# Designing a nanobody against the antidote protein HigA

The target is a bacterial addiction module antidote protein of the HigA family.

Target sequence: MPGKSKSRTTTSRGVVRRLPKKRPPTHPGEMLLEEFLQPMGISQSAFAQRLGVSYPRLNEIVNGHRSVTPDTALRLAQVLGMSADFWLGLQQDWDLWQAMHGDGAEEISRLEPIVHGGT

Starting nanobody, numbered sequentially rather than by an antibody scheme: QVQLVESGGGVVQPGRSLRLSCAASGSISSFPVIGWYRQAPGKQRELVASILVAKNIKNYADSVKGRFTISRDNSKNTMYLQMNSLKPEDTAVYYCYANKGVKDSSGRPVIARYWGQGTQVTVSS

The predicted pose of the binder on its target:
């Protein structure tokens, strides 16, 4: 008569986000350059001044060599009007892609999930 | 889905003025960047003027600085391009433009770009 076990894991039906299968997602720095700086004709040096950061910090973000931190995302939201969640969402997708395709990916894939009654 | 509709194009003599309007189907204050592009026959579409909406910072192509003014009226969800001292080289189809942060079908944050259908401006003697 027992044919049912209780699962303690509940799947959320909120926003489901999938990463691209064949290419990395767009880095937030590329989005900033192509969708804001270029259409507005704002140089990186002028934008760094408006953002209150050093030119090297901004240049490294634009070239994809530095992450958008929460501090940077809040500054971008204040100056550009795009929410910090937008910028951090782009960074999250980028970071996940890099981790999934990076040096540690094989080790991570061998980790065992915690299951009912398991270790 | 955002729709942009231009109006105000026409045929004018050099030295005259025109004012283009672009009505948005949604709140114009919600777009990070709005602006105007133009495309002359046989040429690529080029930026004419833009606004960074959050800070009301305006940008103009060098060829129109001092002659054109971009503006907006949030209560009417409309942006404008005042074109003064028109020259034959200003002849083009003018497009209004806006971008917006949205999520794609996979839930990823992306920028959507919206274009109007265009309005013809012809400057000829």

Every structure and every effect on binding below is a computer prediction, not a measurement.

## CDR1, CDR2 and CDR3

Q: Does the nanobody gain or lose affinity with V to I at position 33 and A to D at position 112?

A: It gains predicted affinity. In CDR1, V33 rests against target F36 and M40, while the larger I33 keeps only F36. Position 112, in CDR3, has no steady partner before or after. The contacts do not explain the gain, and neither mutation can be credited alone. Both carry forward into the reference, our best design so far.

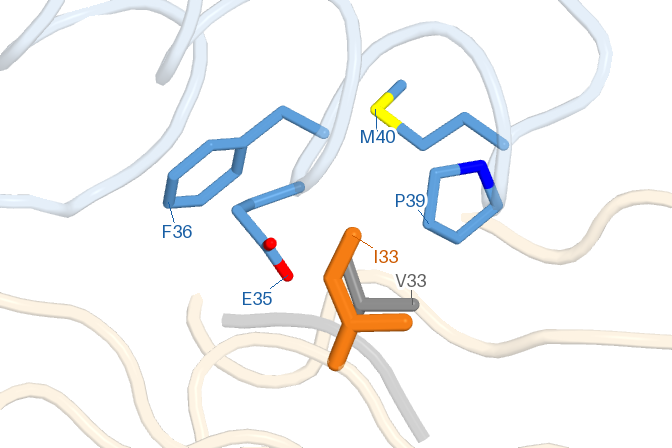
V to I at position 33 near target F36 and M40, with the old side chain gray, the new one orange and target residues blue. Only one of the repeated predictions is pictured each time, with dashes for its possible hydrogen bonds; a bond that most other predictions lack is treated as absent in the text.

Q: What should we expect from N to R at position 59 with P to Q at position 109?

A: Expect little effect on binding, so the reference stays. In CDR2, R59 keeps asparagine's contact with target M40, reaches I42 and hydrogen-bonds to the backbone of M40 and G41. In CDR3, Q109 retains target F86 but gives up G89 and L90. The pose shifts, and gains may offset losses.

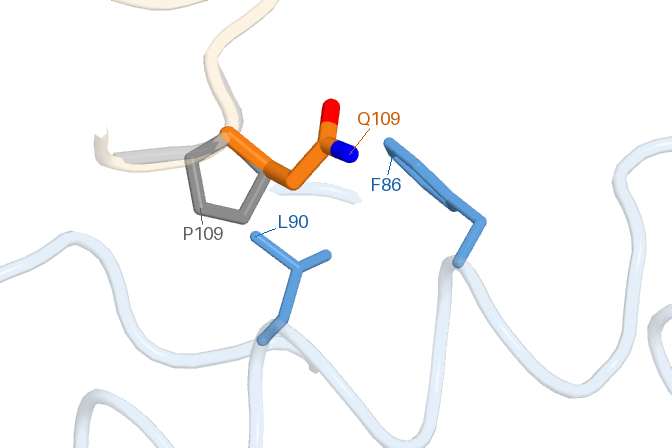
P to Q at position 109 near target F86 and L90, with the old binder laid onto the new pose.

Q: Can you predict target engagement after I to V at position 33 and G to P at position 101?

A: Probably no change, and neither is kept. V33 touches target P39 and M40 as well as F36. In CDR3, P101 meets target M82, where glycine had no steady contact. The pose shifts, and these added contacts bring no net benefit.

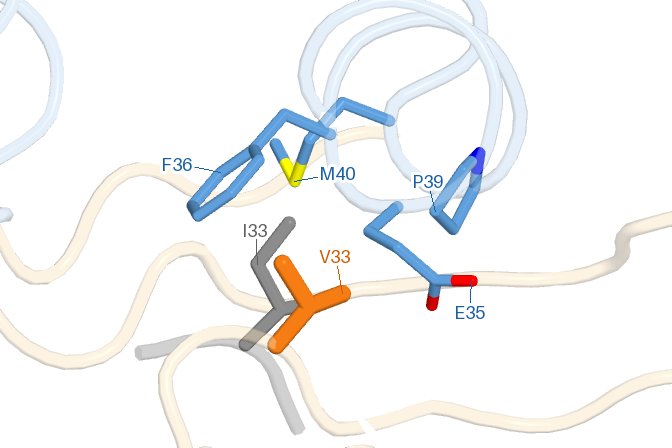
I to V at position 33 beside target F36, P39 and M40.

Q: Is affinity gained or lost with N to D at position 99 and G to K at position 107?

A: Predicted affinity falls sharply, and no reliable pose emerges. In the reference's CDR3, N99 hydrogen-bonds to the backbone of target E35, while G107 has no steady partner. An aspartate may be repelled by that glutamate, but the mutations cannot be separated here.

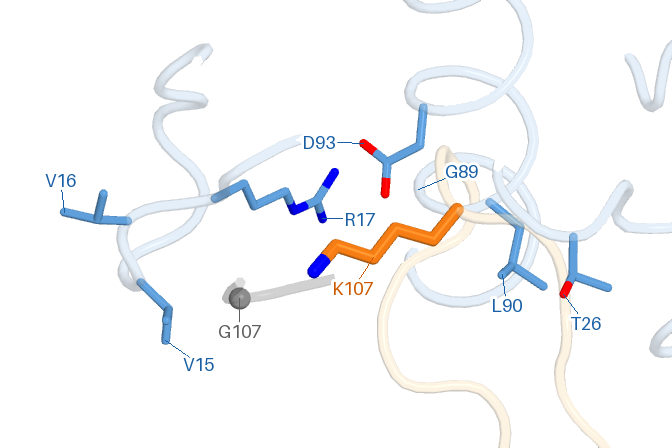
G to K at position 107, laid onto the earlier pose, near target R17, T26 and D93.

Q: What is the expected effect of N to I at position 59?

A: Binding is expected to diminish greatly. I59 keeps target M40 and adds I42, but the pose shifts, and binder S50 moves its hydrogen bond from the backbone of target P39 to M40. Asparagine in the starting design and arginine later both hydrogen-bond to the target backbone, so this position may need a polar side chain.

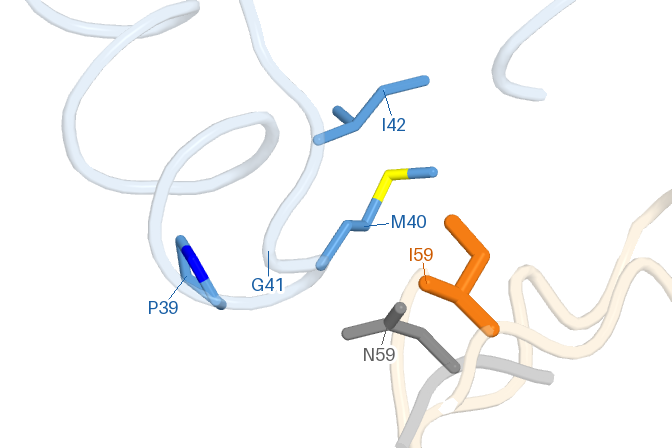
N to I at position 59 beside target M40, G41 and I42.

## CDR3 and the CDR2 edge

Q: What happens to engagement with G to P at position 101 and S to D at position 106?

A: It probably strengthens, and this design becomes the reference. Neither old residue has a steady contact. In the shifted pose, P101 lies against target M82 and D106 forms a salt bridge with target R23. Proline may stiffen the loop while aspartate complements a basic patch. P101's earlier neutral showing came with another mutation, so credit remains unassigned.

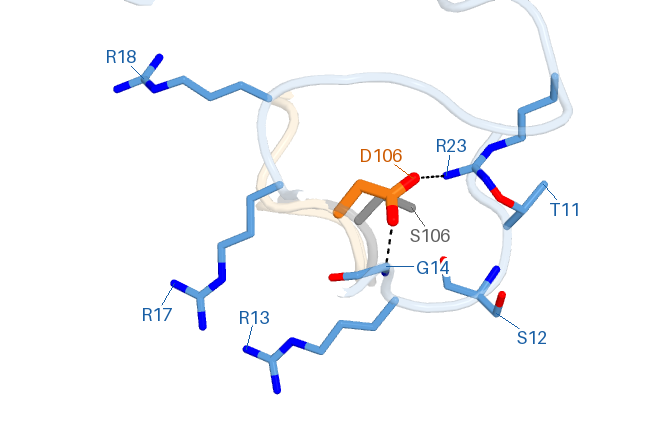
S to D at position 106 near target R17, R18 and R23.

Q: Does D to Y at position 112 raise or lower affinity?

A: Neither; predicted affinity is about the same, and D112 stays. In this reference, D112 forms a salt bridge with target R8, whereas tyrosine only grazes target T9. That bridge appears to contribute little.

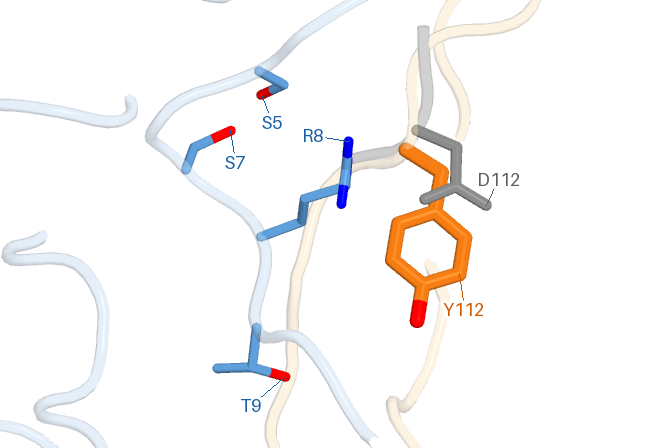
D to Y at position 112 near target R8 and T9.

Q: Briefly, what should S to M at position 50 and N to Q at position 99 do to binding?

A: They are expected to weaken it greatly. M50 trades serine's hydrogen bond to the target P39 backbone for packing against P39 and M40, while Q99 keeps the bond to the target E35 backbone. Binder P32 and I33 lose target F36 and P39 respectively, so the added bulk may displace CDR1.

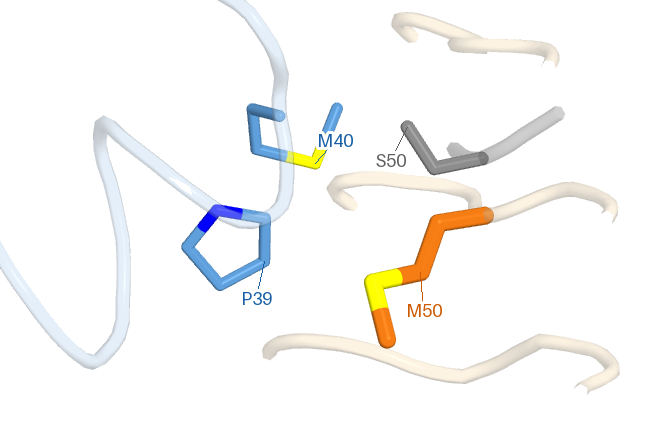
S to M at position 50 beside target P39 and M40.

Q: What do you predict for engagement with P to M at position 109?

A: Probably no change, so the reference stands. Both residues lie against target F86 and L90, and one nonpolar side chain apparently serves as well as the other.

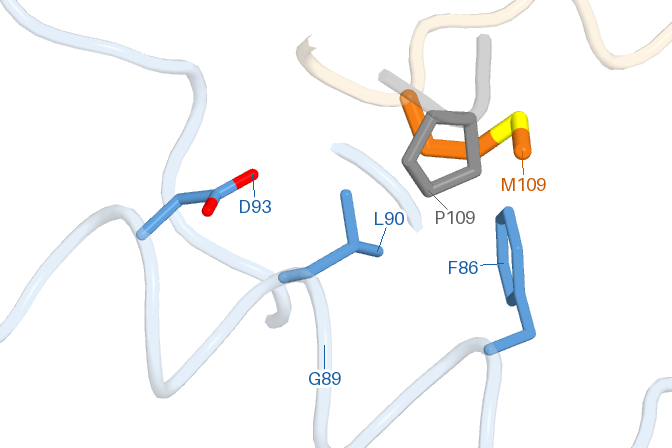
P to M at position 109 near target F86, G89, L90 and D93.

Q: Does the design with D to W at position 104 gain or lose affinity?

A: It loses predicted affinity. D104, in CDR3, forms a salt bridge with target R23. Tryptophan instead settles against target L19 as the pose shifts. Nonpolar contact seems a poor substitute for charge pairing on this arginine-rich loop.

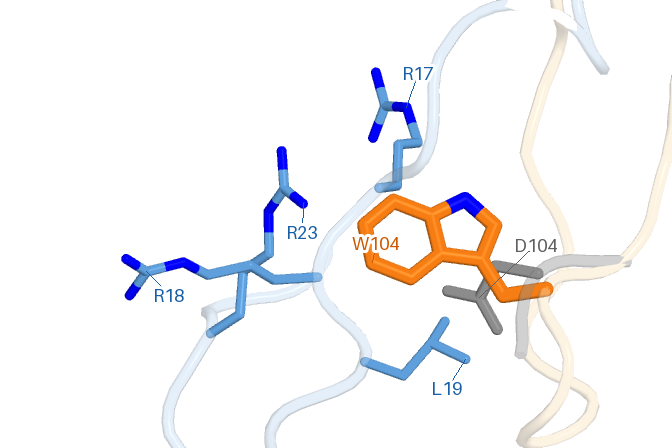
D to W at position 104 near target L19 and R23, with the old binder laid onto the new pose.

Q: What effect do we expect from N to Q at position 99 alone?

A: Binding is expected to diminish. Q99 keeps the bond to the target E35 backbone and adds one to its side chain, so the contacts do not explain the loss. The pose shifts, perhaps to accommodate the longer amide. The drop is smaller than when M50 accompanies it, suggesting that methionine carries its own cost.

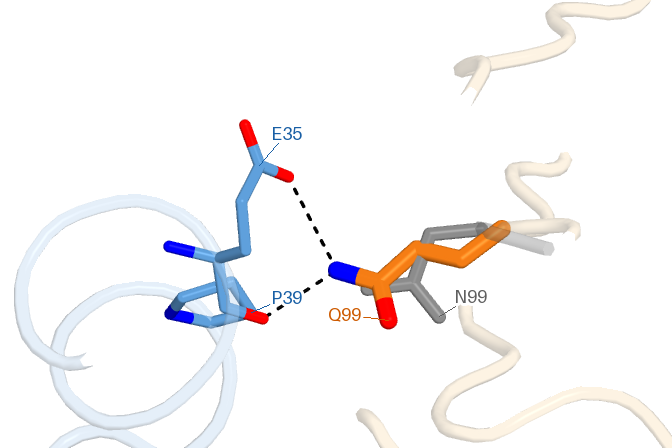
N to Q at position 99 beside target E35 and P39.

Q: How does engagement respond to N to H at position 99 with D to Y at position 104?

A: It is probably far weaker, and the nanobody cannot be placed with confidence. Gone are the amide that bonds to the target E35 backbone and the acid that pairs with target R23. Earlier single mutations suggest that either loss could contribute.

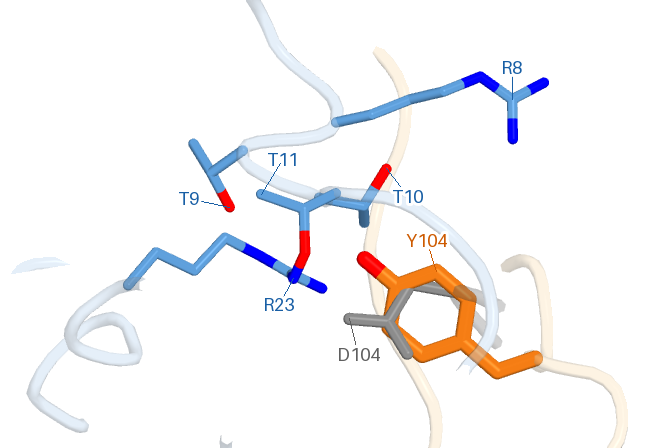
D to Y at position 104, laid onto the earlier pose, near target T10 and R23.

## Across the binding loops

Q: Is affinity higher or lower with P to R at position 32 and D to Y at position 104?

A: Predicted affinity is far lower. R32 keeps proline's contacts with target F36 and M82, but brings a charge to nonpolar partners. Y104 loses the bridge to target R23 and merely brushes R18. As the pose shifts, binder N59 stops packing against target M40. Either mutation could be responsible.

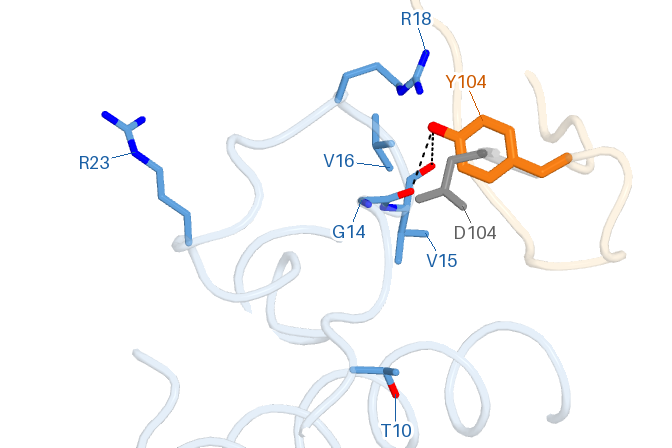
D to Y at position 104 near target R18 and R23.

Q: What should L to N at position 52 and N to D at position 99 do to binding?

A: Expect much weaker binding, with no dependable pose. L52, in CDR2, sits against target M40 and L80, a greasy setting that probably suits asparagine poorly. D99 again puts an acid where N99 bonds to target E35. Both designs containing it fare badly, though neither isolates it.

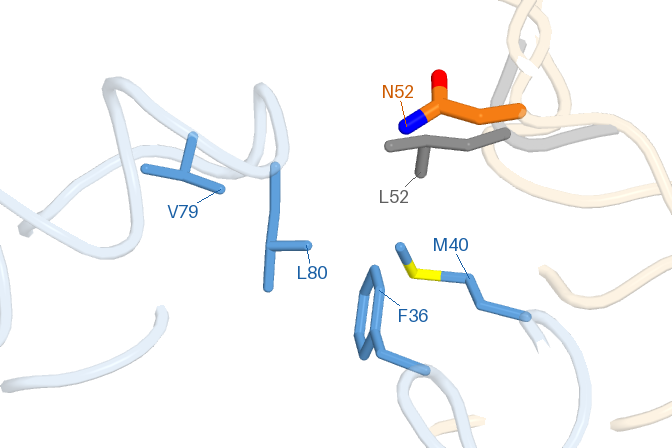
L to N at position 52, laid onto the earlier pose, near target F36, M40 and L80.

Q: What is your prediction for S to T at position 105 with Y to R at position 114?

A: Probably weaker engagement. Neither CDR3 position holds a steady target contact before or after. The pose shifts, but the contacts offer no explanation.

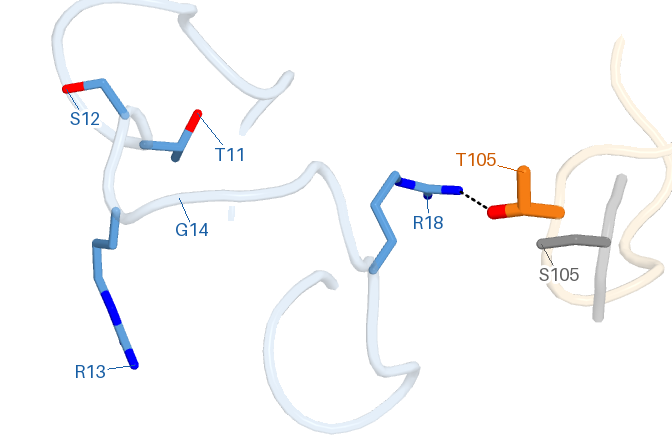
S to T at position 105 near target S12, R13 and R18.

Q: Do we gain or lose affinity with S to Y at position 50 and V to Y at position 110?

A: We lose predicted affinity. Y50 exchanges the hydrogen bond to the target P39 backbone for contact with M40, and binder N59 loses its hold on that methionine, perhaps through crowding. In CDR3, V110 touches target R8 and T10, whereas Y110 scarcely reaches target M31. Their separate costs are unknown.

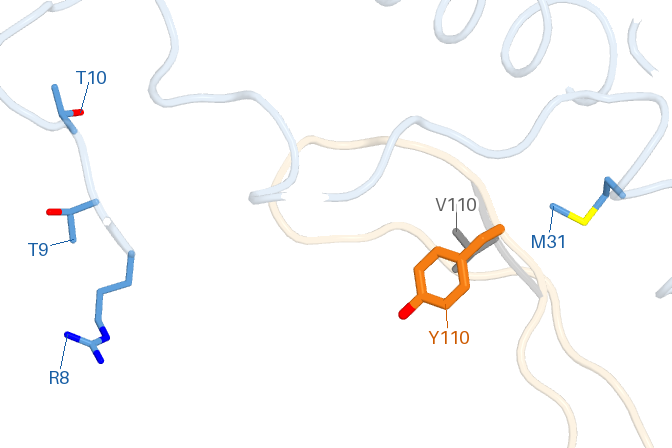
V to Y at position 110 near target R8, T10 and M31.

Q: What is the expected effect of L to F at position 52 with N to F at position 59?

A: Binding is expected to fall steeply. F52 keeps target M40 and L80 and adds V79. F59 still touches target M40 but loses the hydrogen bond to its backbone. This fits a polar preference at position 59, although bulk at position 52 may also matter.

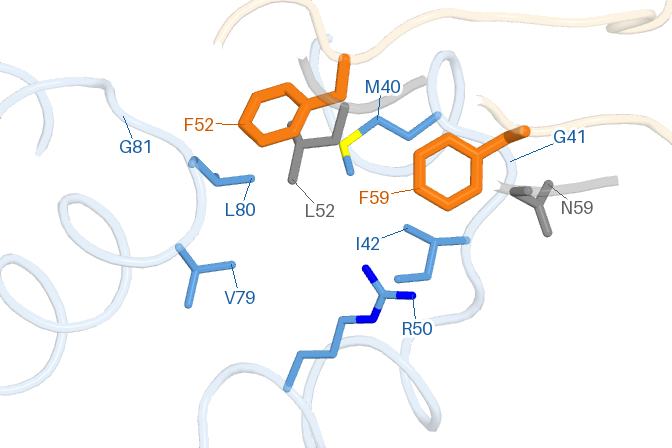
L to F at position 52 and N to F at position 59 near target M40, V79 and L80.

Q: What does P to R at position 109 mean for engagement?

A: Probably stronger engagement, and the mutation is kept. R109 leaves proline's partners, target F86 and L90, to rest against G89, and it engages target D93 through a salt bridge and a backbone hydrogen bond. In the shifted pose, binder L52 reaches target F36, and binder N99 bonds to the side chain of target E35. Since methionine brings no gain here, charge pairing is a plausible cause.

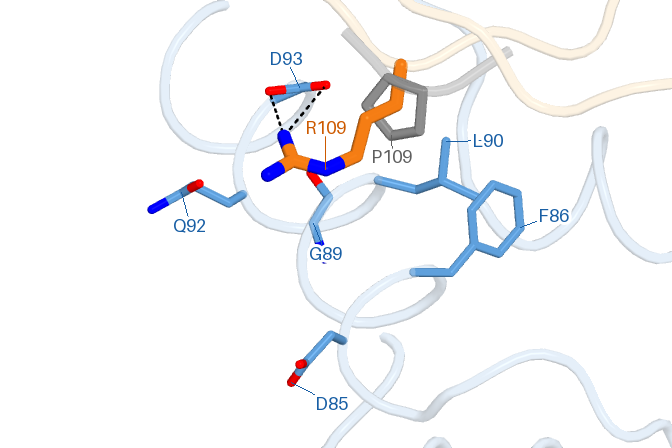
P to R at position 109 near target F86, G89 and D93.

## The whole interface

This reference is the best design overall, with a confidently modelled interface and far better predicted binding than the start. It carries I33, P101, D106, R109 and D112.

Final sequence: QVQLVESGGGVVQPGRSLRLSCAASGSISSFPIIGWYRQAPGKQRELVASILVAKNIKNYADSVKGRFTISRDNSKNTMYLQMNSLKPEDTAVYYCYANKPVKDSDGRRVIDRYWGQGTQVTVSS

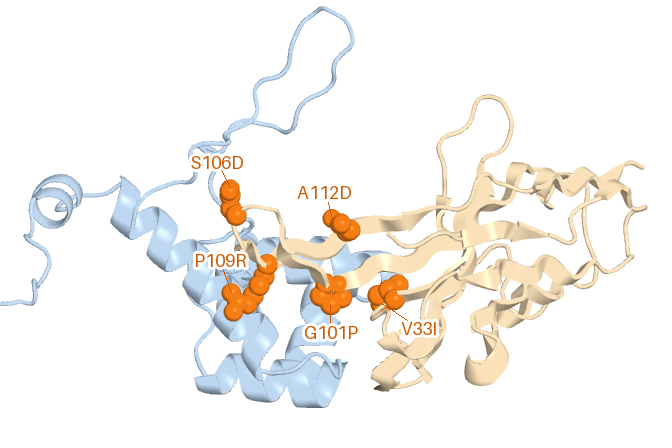
The final complex, with the target pale blue, the binder pale orange and side chains that differ from the start as orange spheres.

The predictions favor a nonpolar core, in which binder P32, I33, L52, P101 and I111 cover the surface around target F36, M40, L80, M82 and F86. Beside it, they favor compact polar residues that bond to the target backbone: S50 to P39, N59 to P39 and M40, and N99 to E35.

Farther out, they favor complementary charges. Binder R109 pairs with target D93, binder R113 with target E35, and binder D104 with a target arginine, R23 earlier and R18 in the final model. Binder D106 and D112 end without steady contacts, so their roles are less certain.

The designs argue against hydrophobic residues at position 59, aromatics at 104 and replacing N99, even with glutamine. Bulk at position 50, arginine at 32, and asparagine or phenylalanine at 52 also look unfavorable, though that evidence comes only from paired mutations.